The target is a bacterial thioredoxin domain-containing protein.

Target sequence: MNAPYETAQPSRAELDALRGPTLVEFGTNWCGICKAAQPLIGEALAEAPTLRHLKVEDGSGRPLGRSFGVKLWPTLIFLRDGREIARLVRPDSAAAIRDQLAQLGGGAA

Starting binder: SNEEEDDEEYEERFSPEFRRRIQRLVDEEVPNASEEVRRRAKEIAIYGSNDAEQAERNIREFLAEVRKQQ

This is the structural model for those sequences.
């Protein structure tokens, strides 16, 4: 199984200061839709093994997901140099995820 | 607050009958469930579920895990 969503999380300011590409995935371990998405996410990320991938638990009292306005799980936020360039809500294909990863890597591709 | 927004969404999306059923389920499956457990069940319903049937299934899985940790 993929790594669990973590309760320890960076502040929004720390996330905004990151350089390069980052994928932030919001959800919880008890979300059936999140579990169904894990194989798709894993497949897409197999070709980007050095990508910073943060799995962050979302919910009441968890400010990071709230700051991005997360309303559904899982939500994938694609950051480049701390700036959100895209998001996917409840992705249902690895191809959709790969397309967004390509934009993180090149923008013009 | 986030909790107020979540409460409003929960009441909007799920009938009083469903909400009562979940309250009973939590009480039965995790006697003396904490406020954190109850809040988490609500969040699983609104953020992690497409409909009431899926929400109940997700919540049952969550409660089963809570029981194992006790």
């Amino acid at each position: 199984m993929n790594a669990p969503y973590e309760t320890a999380q960076p502040s929004r300011a720390e996330l905004d200061a990151l350089r390069g590409p980052t994928l932030v995935e919001f959800g919880t371990n008890w979300c059936g839709i999140c579990k169904a998405a894990q194989p798709l996410i894993g497949e897409a990320l197999a070709e980007a093994p050095t990508l910073r991938h943060l799995k962050v638990e979302d919910g009441s009292g968890r400010p990071l997901g709230r700051s991005f306005g997360v309303k559904l799980w899982p939500t994938l936020i694609f950051l480049r140099d701390g700036r959100e360039i895209a998001r996917l809500v409840r992705p249902d294909s690895a191809a959709a995820i790969r397309d967004q990863l390509a934009q993180l890597g090149g923008g013009a591709a | 607050s986030n909790e107020e927004e979540d409460d409003e969404e929960y009441e909007e999306r799920f009938s009083p009958e469903f909400r009562r059923r979940i309250q009973r389920l939590v009480d039965e499956e995790v006697p003396n469930a904490s406020e954190e457990v109850r809040r988490r069940a609500k969040e699983i319903a609104i953020y992690g579920s497409n409909d009431a049937e899926q929400a109940e299934r997700n919540i049952r899985e969550f409660l089963a895990e809570v029981r194992k940790q006790q």

All structures and binding changes here are computed predictions, not measurements.

Problem 1. The binder receives E9Q + E65L. Its Glu9 (helix 1) has no lasting target contact, while Glu65 (helix 4) rests against target Trp30. How does the variant rank?

Solution. It ranks lower, and the start remains the best design so far. The variant cannot be placed reliably on the target, so its contacts offer no explanation.

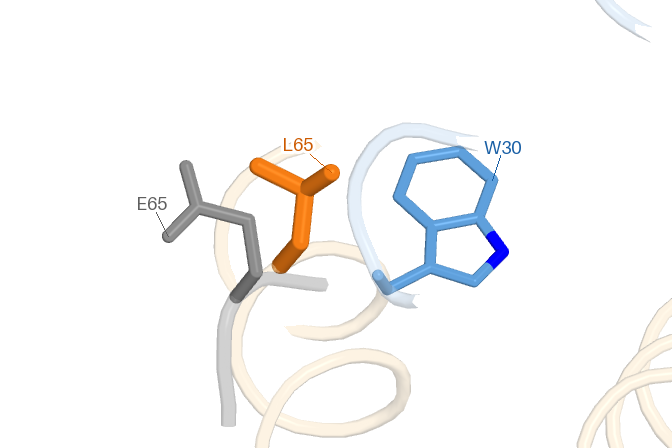
E65L beside target Trp30, with the old side chain gray, the new one orange and the target blue. These views use one predicted model apiece and draw its polar contacts as dashes; the discussion ignores those that don't recur across predictions.

Problem 2. Binder Gly48 (helix 3) grazes target Cys31, Gly32, Ile33, Trp73 and Arg90, and binder Glu61 (helix 4) forms a salt bridge with target Lys35. What does G48M + E61W do?

Solution. Predicted affinity falls sharply, and the binding geometry is uncertain. Methionine may not fit where glycine sat, and tryptophan cannot keep the salt bridge.

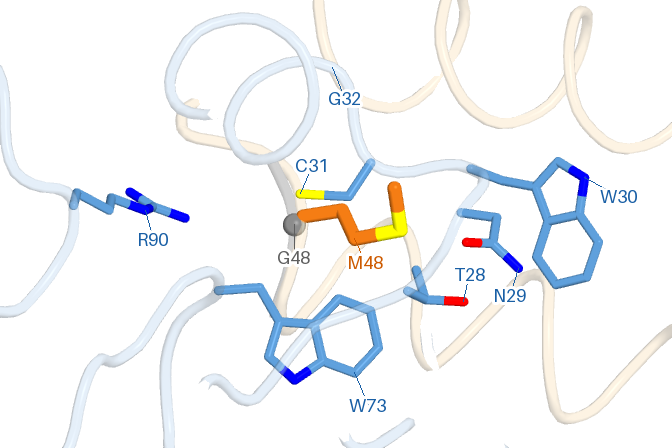
G48M overlaid on the earlier pose, near target Cys31, Gly32 and Trp73.

Problem 3. D6I + I44F changes binder Asp6 (helix 1), which has no consistent target partner, and Ile44 (helix 3), which brushes target Thr28, Trp30 and Trp73. What follows?

Solution. The pair is predicted to impair binding, with no dependable pose. Phenylalanine may be too bulky beside the tryptophans, though either edit could be responsible.

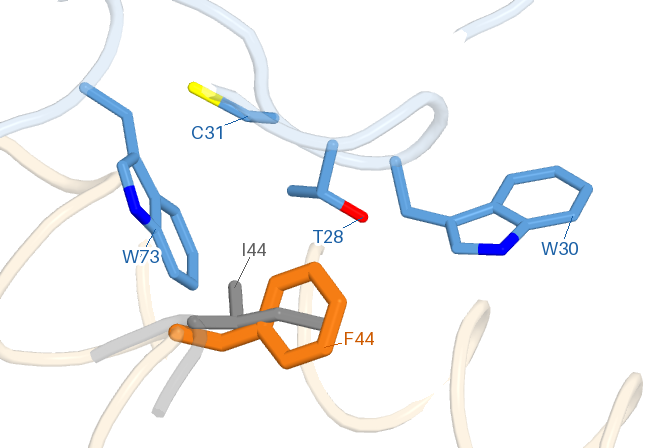
I44F near target Thr28, Trp30 and Trp73.

Problem 4. Binder Tyr47 (helix 3) lies against target Arg66, Lys71 and Trp73 and hydrogen-bonds to Arg66, while its backbone bonds to target Arg90 and the Trp73 backbone. Binder Phe62 (helix 4) meets target Trp30. How does Y47E + F62Y fare?

Solution. It ranks far lower, leaving the new contacts unclear. Charged glutamate probably substitutes poorly for a ring covering largely nonpolar surface.

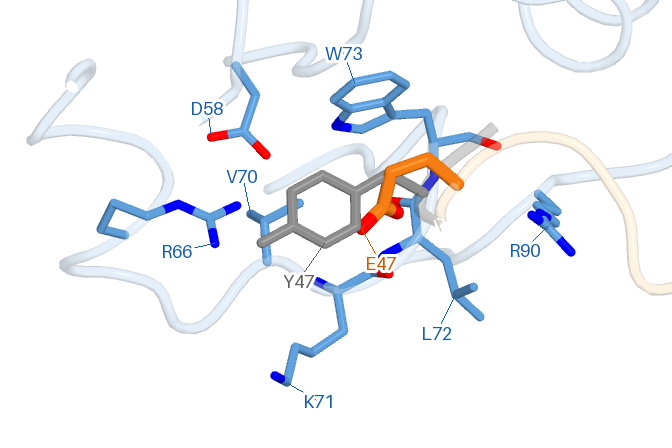
Y47E overlaid on the earlier pose, near target Arg66, Lys71 and Trp73.

Problem 5. This round tries I44F + E65P. Binder Ile44 lightly contacts target Thr28, Trp30 and Trp73, and binder Glu65 leans on that same Trp30. What happens?

Solution. Predicted affinity falls steeply, and no clear pose emerges. Proline lacks a backbone amide hydrogen and may disrupt helix 4, adding to any crowding from phenylalanine.

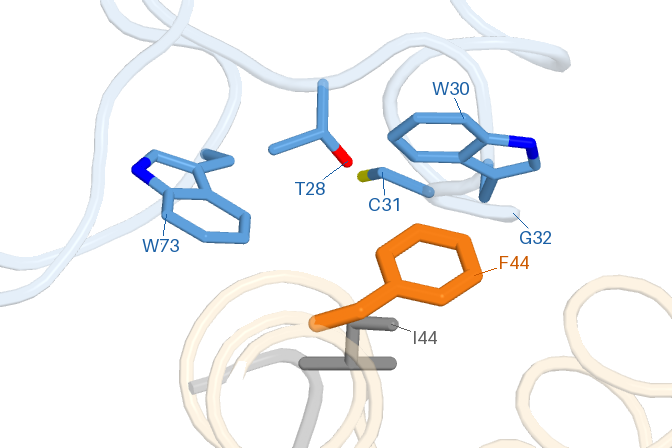
I44F among target Trp30, Cys31, Gly32 and Trp73.

Problem 6. Binder Ser49, in the loop after helix 3, skims target Ile33 and Arg90, while binder Phe62 sits against target Trp30. What comes of S49Q + F62V?

Solution. The variant ranks far lower and has no trustworthy placement. Valine may fall short of the tryptophan, and glutamine may crowd the loop.

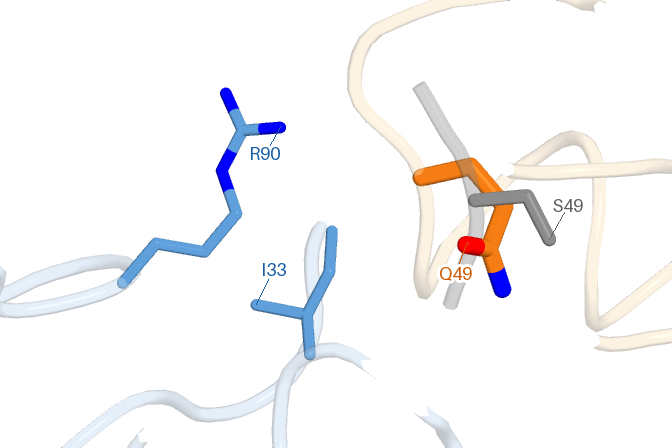
S49Q beside target Ile33 and Arg90.

Problem 7. Y47A + S49Y removes the binder ring touching target Arg66, Lys71 and Trp73, and adds one where serine grazes target Ile33 and Arg90. How does the trade rank?

Solution. It ranks far lower, with contacts unresolved. Alanine likely leaves a gap that a tyrosine in the loop cannot fill.

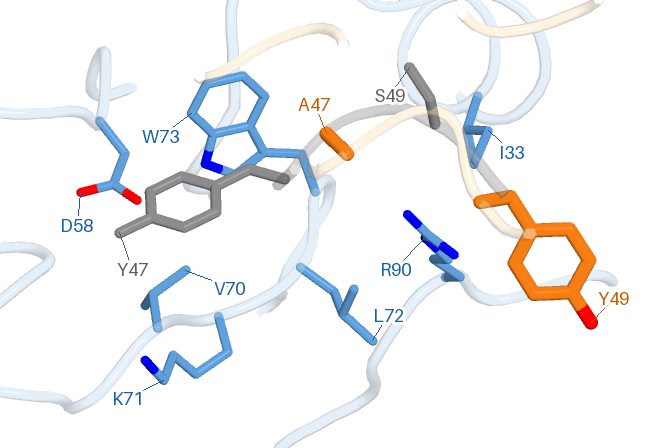
Y47A + S49Y overlaid on the earlier pose, near target Ile33, Trp73 and Arg90.

Problem 8. In binder helix 3, Ile46 brushes target Lys71 and Leu72, and Gly48 skims target residues including Gly32 and Trp73. What does I46P + G48E do?

Solution. It is predicted to impair binding severely. The pose is uncertain, but proline could distort the helix, and glutamate adds bulk and charge where room seems scarce.

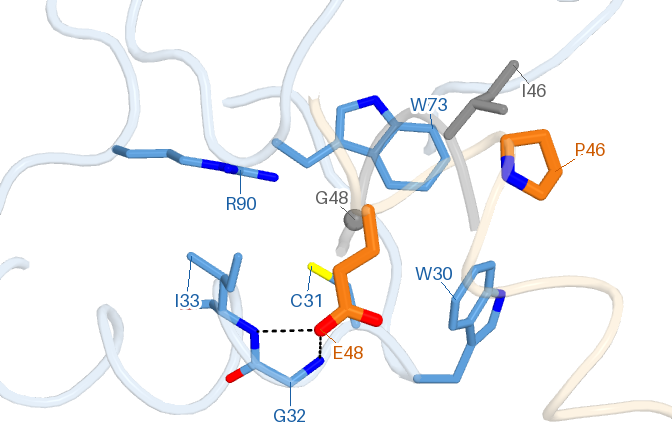
I46P + G48E near target Gly32, Ile33 and Trp73.

Problem 9. Binder Arg40 (helix 3) pairs with target Glu57, hydrogen-bonds to the target's Asp58 backbone and lies near its like-charged Arg62. Binder Tyr47 covers target Arg66, Lys71 and Trp73. What about R40M + Y47D?

Solution. Predicted affinity falls a long way, with no reliable pose. Losing both a salt bridge and the ring's packing is a plausible cause.

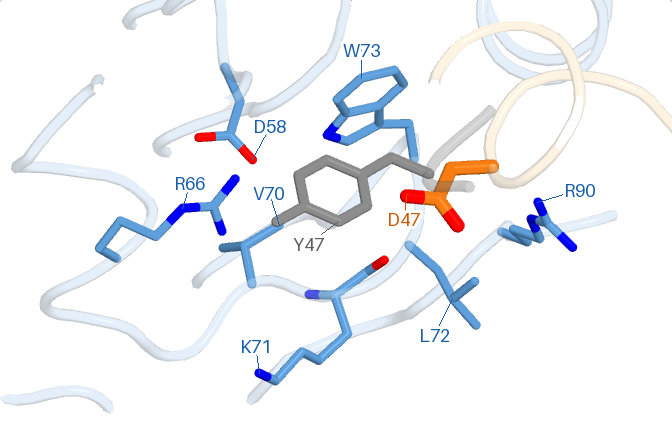
Y47D near target Arg66, Lys71 and Trp73.

Problem 10. Binder Glu43 (helix 3) rests on target Gly59 and Ser60, hydrogen-bonding to the latter's backbone. Binder Gly48 grazes the target around Gly32. How does E43R + G48D compare?

Solution. It ranks far lower, and its contacts cannot be assigned. Arginine may forfeit the hydrogen bond, while aspartate may obstruct the close approach that glycine allows.

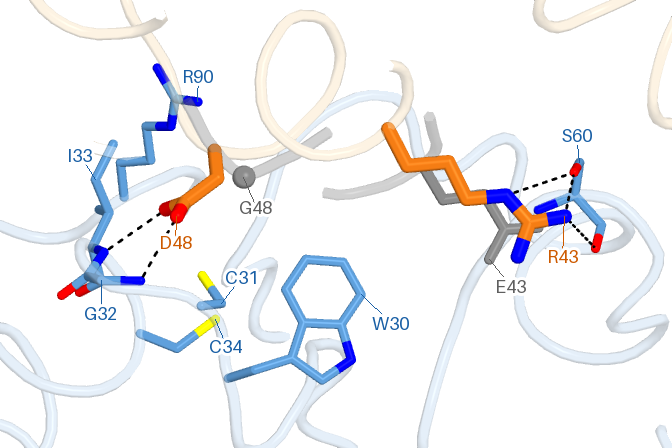
E43R + G48D with target Gly32, Ile33 and Ser60.

Problem 11. E43K + S49R puts positive charges at binder Glu43, which bonds to target Ser60, and binder Ser49, which brushes target Ile33 and Arg90. What is the effect?

Solution. Predicted affinity falls heavily, and the placement is doubtful. Repulsion from target Arg62 and Arg90 could contribute.

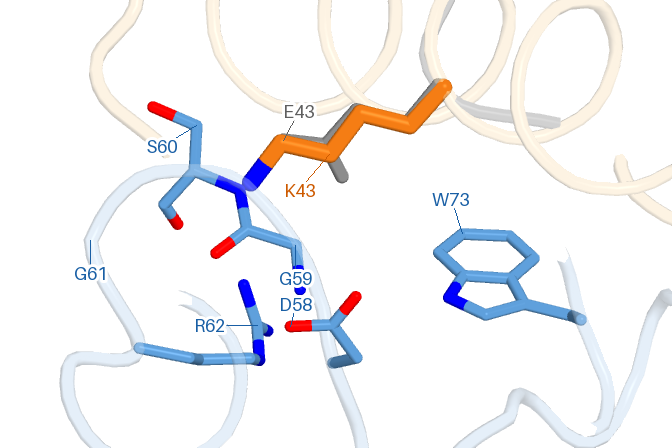
E43K overlaid on the earlier pose, near target Gly59, Ser60 and Arg62.

Problem 12. Binder loop residue Asn50 hydrogen-bonds to target Arg90, and binder Phe62 contacts target Trp30. Where does N50L + F62R rank?

Solution. It ranks lower, so the start is still the best design so far. No pose is dependable, but leucine's side chain cannot hydrogen-bond, and arginine may suit the tryptophan less well than phenylalanine does.

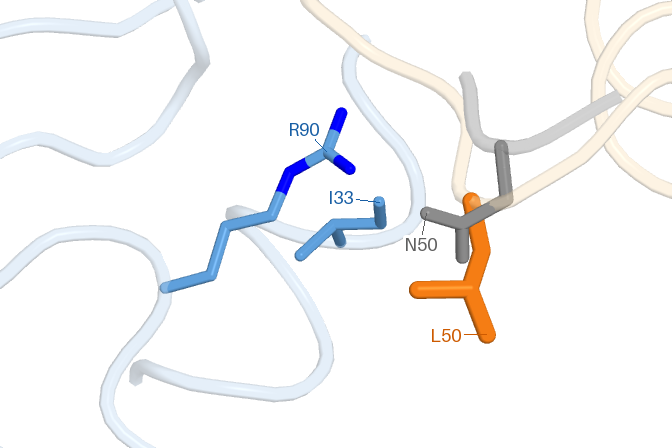
N50L beside target Ile33 and Arg90.

Problem 13. This round brings D6E + Y47M. Binder Asp6 has no regular target contact, while Tyr47 lies against target Arg66, Lys71 and Trp73 and hydrogen-bonds to Arg66. What happens?

Solution. Predicted affinity rises sharply, and both edits are carried forward. Binder Met47 nestles against target Val70, Lys71 and Trp73, keeping the backbone bonds to Trp73 and Arg90. Target Arg66 now hydrogen-bonds to binder Asn2, and binder Glu6 just reaches target Ser60 and Arg66. Flexible methionine may fit this patch better while freeing the arginine for helix 1, but neither edit is tested alone.

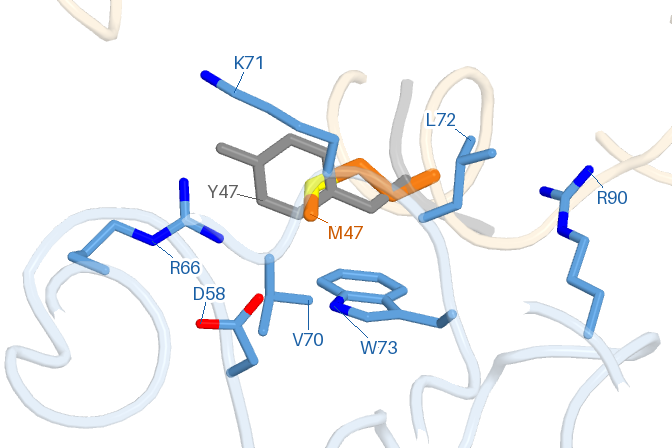
Y47M among target Arg66, Val70, Lys71 and Trp73.

Problem 14. Binder Met47 now touches target Val70, Lys71 and Trp73, and binder Ser49 still skims target Ile33 and Arg90. How does M47Y + S49Y fare?

Solution. It ranks far lower than the best design so far, without a clear pose. Tyr47 is compatible with a defined pose in the start, which casts suspicion on the bulky loop tyrosine as well as the loss of methionine.

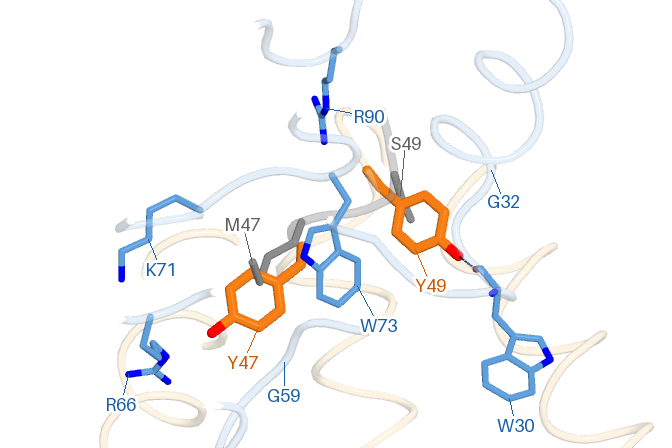
M47Y + S49Y near target Arg66, Trp73 and Arg90.

Problem 15. Binder Arg40 now hydrogen-bonds to the target's Ser60 backbone, near its Arg62, and binder Ser49 lightly contacts target Ile33 and Arg90. What does R40P + S49N do?

Solution. The edits are predicted to impair binding greatly, and the geometry is unresolved. Proline cannot supply that hydrogen bond and probably strains helix 3.

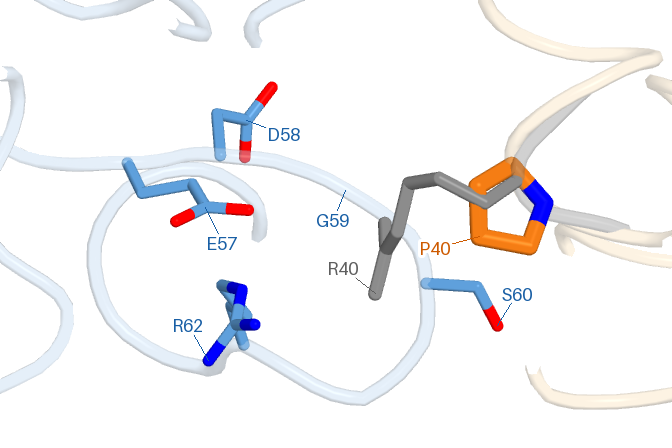
R40P overlaid on the earlier pose, near target Gly59, Ser60 and Arg62.

Problem 16. Binder Asn58 (helix 4) touches target Trp30 and hydrogen-bonds to the target's Gly32 backbone. Binder Met47 covers target Val70, Lys71 and Trp73. How does M47Y + N58F rank?

Solution. It ranks lower and is not kept. Binder Tyr47 regains its bond to target Arg66, and binder Asn2 loses its own. Binder Phe58 lies against target Gly32 and Ile33 without the hydrogen bond. Target Ser60 gains contact with binder Glu6 but loses packing from Arg39 and Glu43, while binder Arg40 reaches target Trp30. The new contacts apparently do not repay those lost.

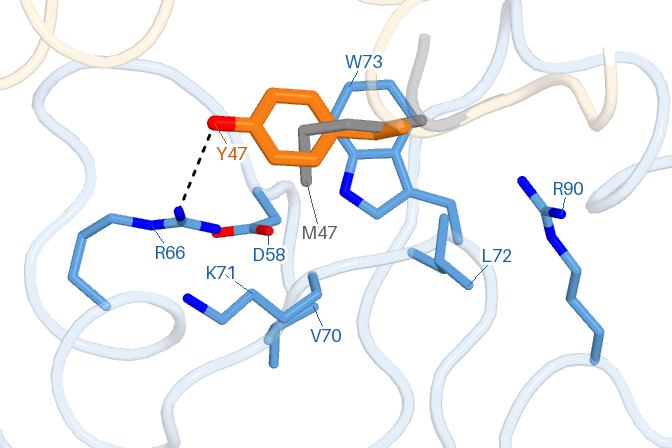
M47Y beside target Arg66, Val70, Lys71 and Trp73.

Problem 17. Binder Asn2 (helix 1) hydrogen-bonds to target Arg66, and binder Glu65 rests on target Trp30. What comes of N2E + E65D?

Solution. The pair is predicted to improve binding and is carried forward. Binder Glu2 lies along target Arg66 and forms a salt bridge with it, while binder Asp65 stays against target Trp30 and adds a hydrogen bond. The gain may come from charge pairing, from a shorter acid better placed for the indole NH, or from both.

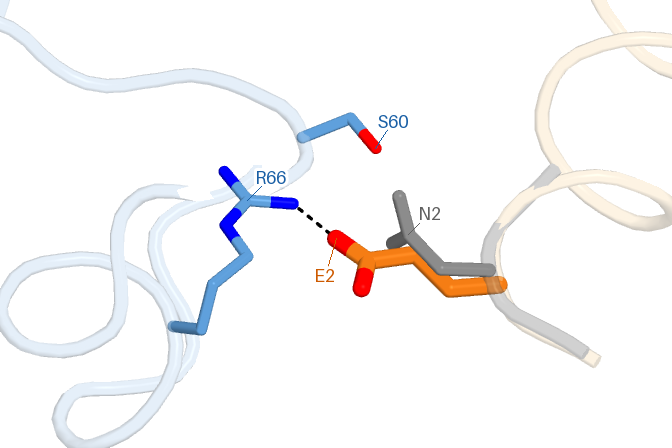
N2E near target Ser60 and Arg66.

Problem 18. Binder Arg39 (helix 3) leans on target Ser60, and binder Gly48 now shares a backbone hydrogen bond with target Gly32. What does R39Q + G48Y do?

Solution. Predicted affinity falls steeply, with no reliable placement, and the edits are dropped. Tyrosine probably forces the two backbones apart, though glutamine may also contribute.

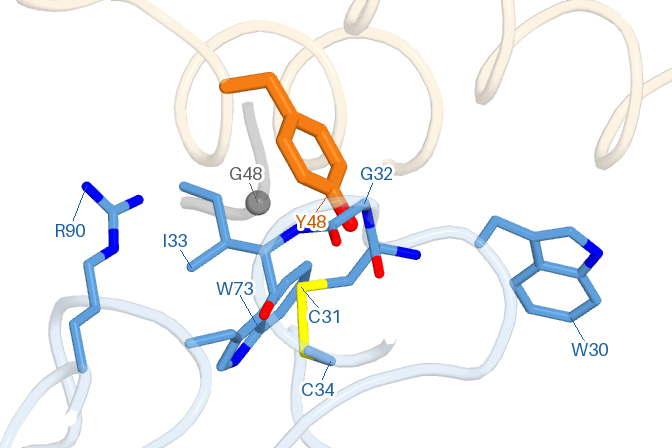
G48Y overlaid on the earlier pose, near target Gly32, Ile33 and Trp73.

The best design overall comes from round 17. It carries N2E + D6E + Y47M + E65D and ranks far higher than the start, with a confidently predicted interface.

Final binder: SEEEEEDEEYEERFSPEFRRRIQRLVDEEVPNASEEVRRRAKEIAIMGSNDAEQAERNIREFLADVRKQQ

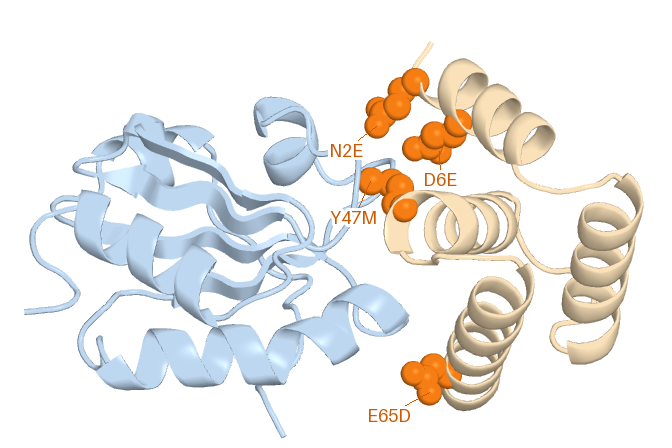
The final complex, with the target pale blue, the binder pale orange and the side chains changed from the start as orange spheres.

Against this target, the predictions favor a helix 3 that comes close enough to hydrogen-bond through its backbone. That means a flexible, nonpolar methionine at binder position 47, against target Lys71 and Trp73, and glycine at binder position 48, against target Gly32. Earlier in the helix, Arg39, Arg40 and Glu43 hold the target loop around Ser60, the last two through hydrogen bonds.

Around target Trp30, the favored design places nonpolar Ile44 and Phe62 alongside short, hydrogen-bonding Asn58 and Asp65. Acidic side chains meet the target's positive charges: binder Glu2 and Glu6 pair with target Arg66, binder Glu5 with target Lys71, and binder Glu61 with target Lys35.

The predictions disfavor replacing binder Gly48 or Phe62, enlarging Ile44 or Ser49, putting alanine or an acid at position 47, making position 43 positive, and introducing proline into helix 3 or 4. Because every round changes two residues, these preferences are inferred from recurring patterns rather than isolated effects.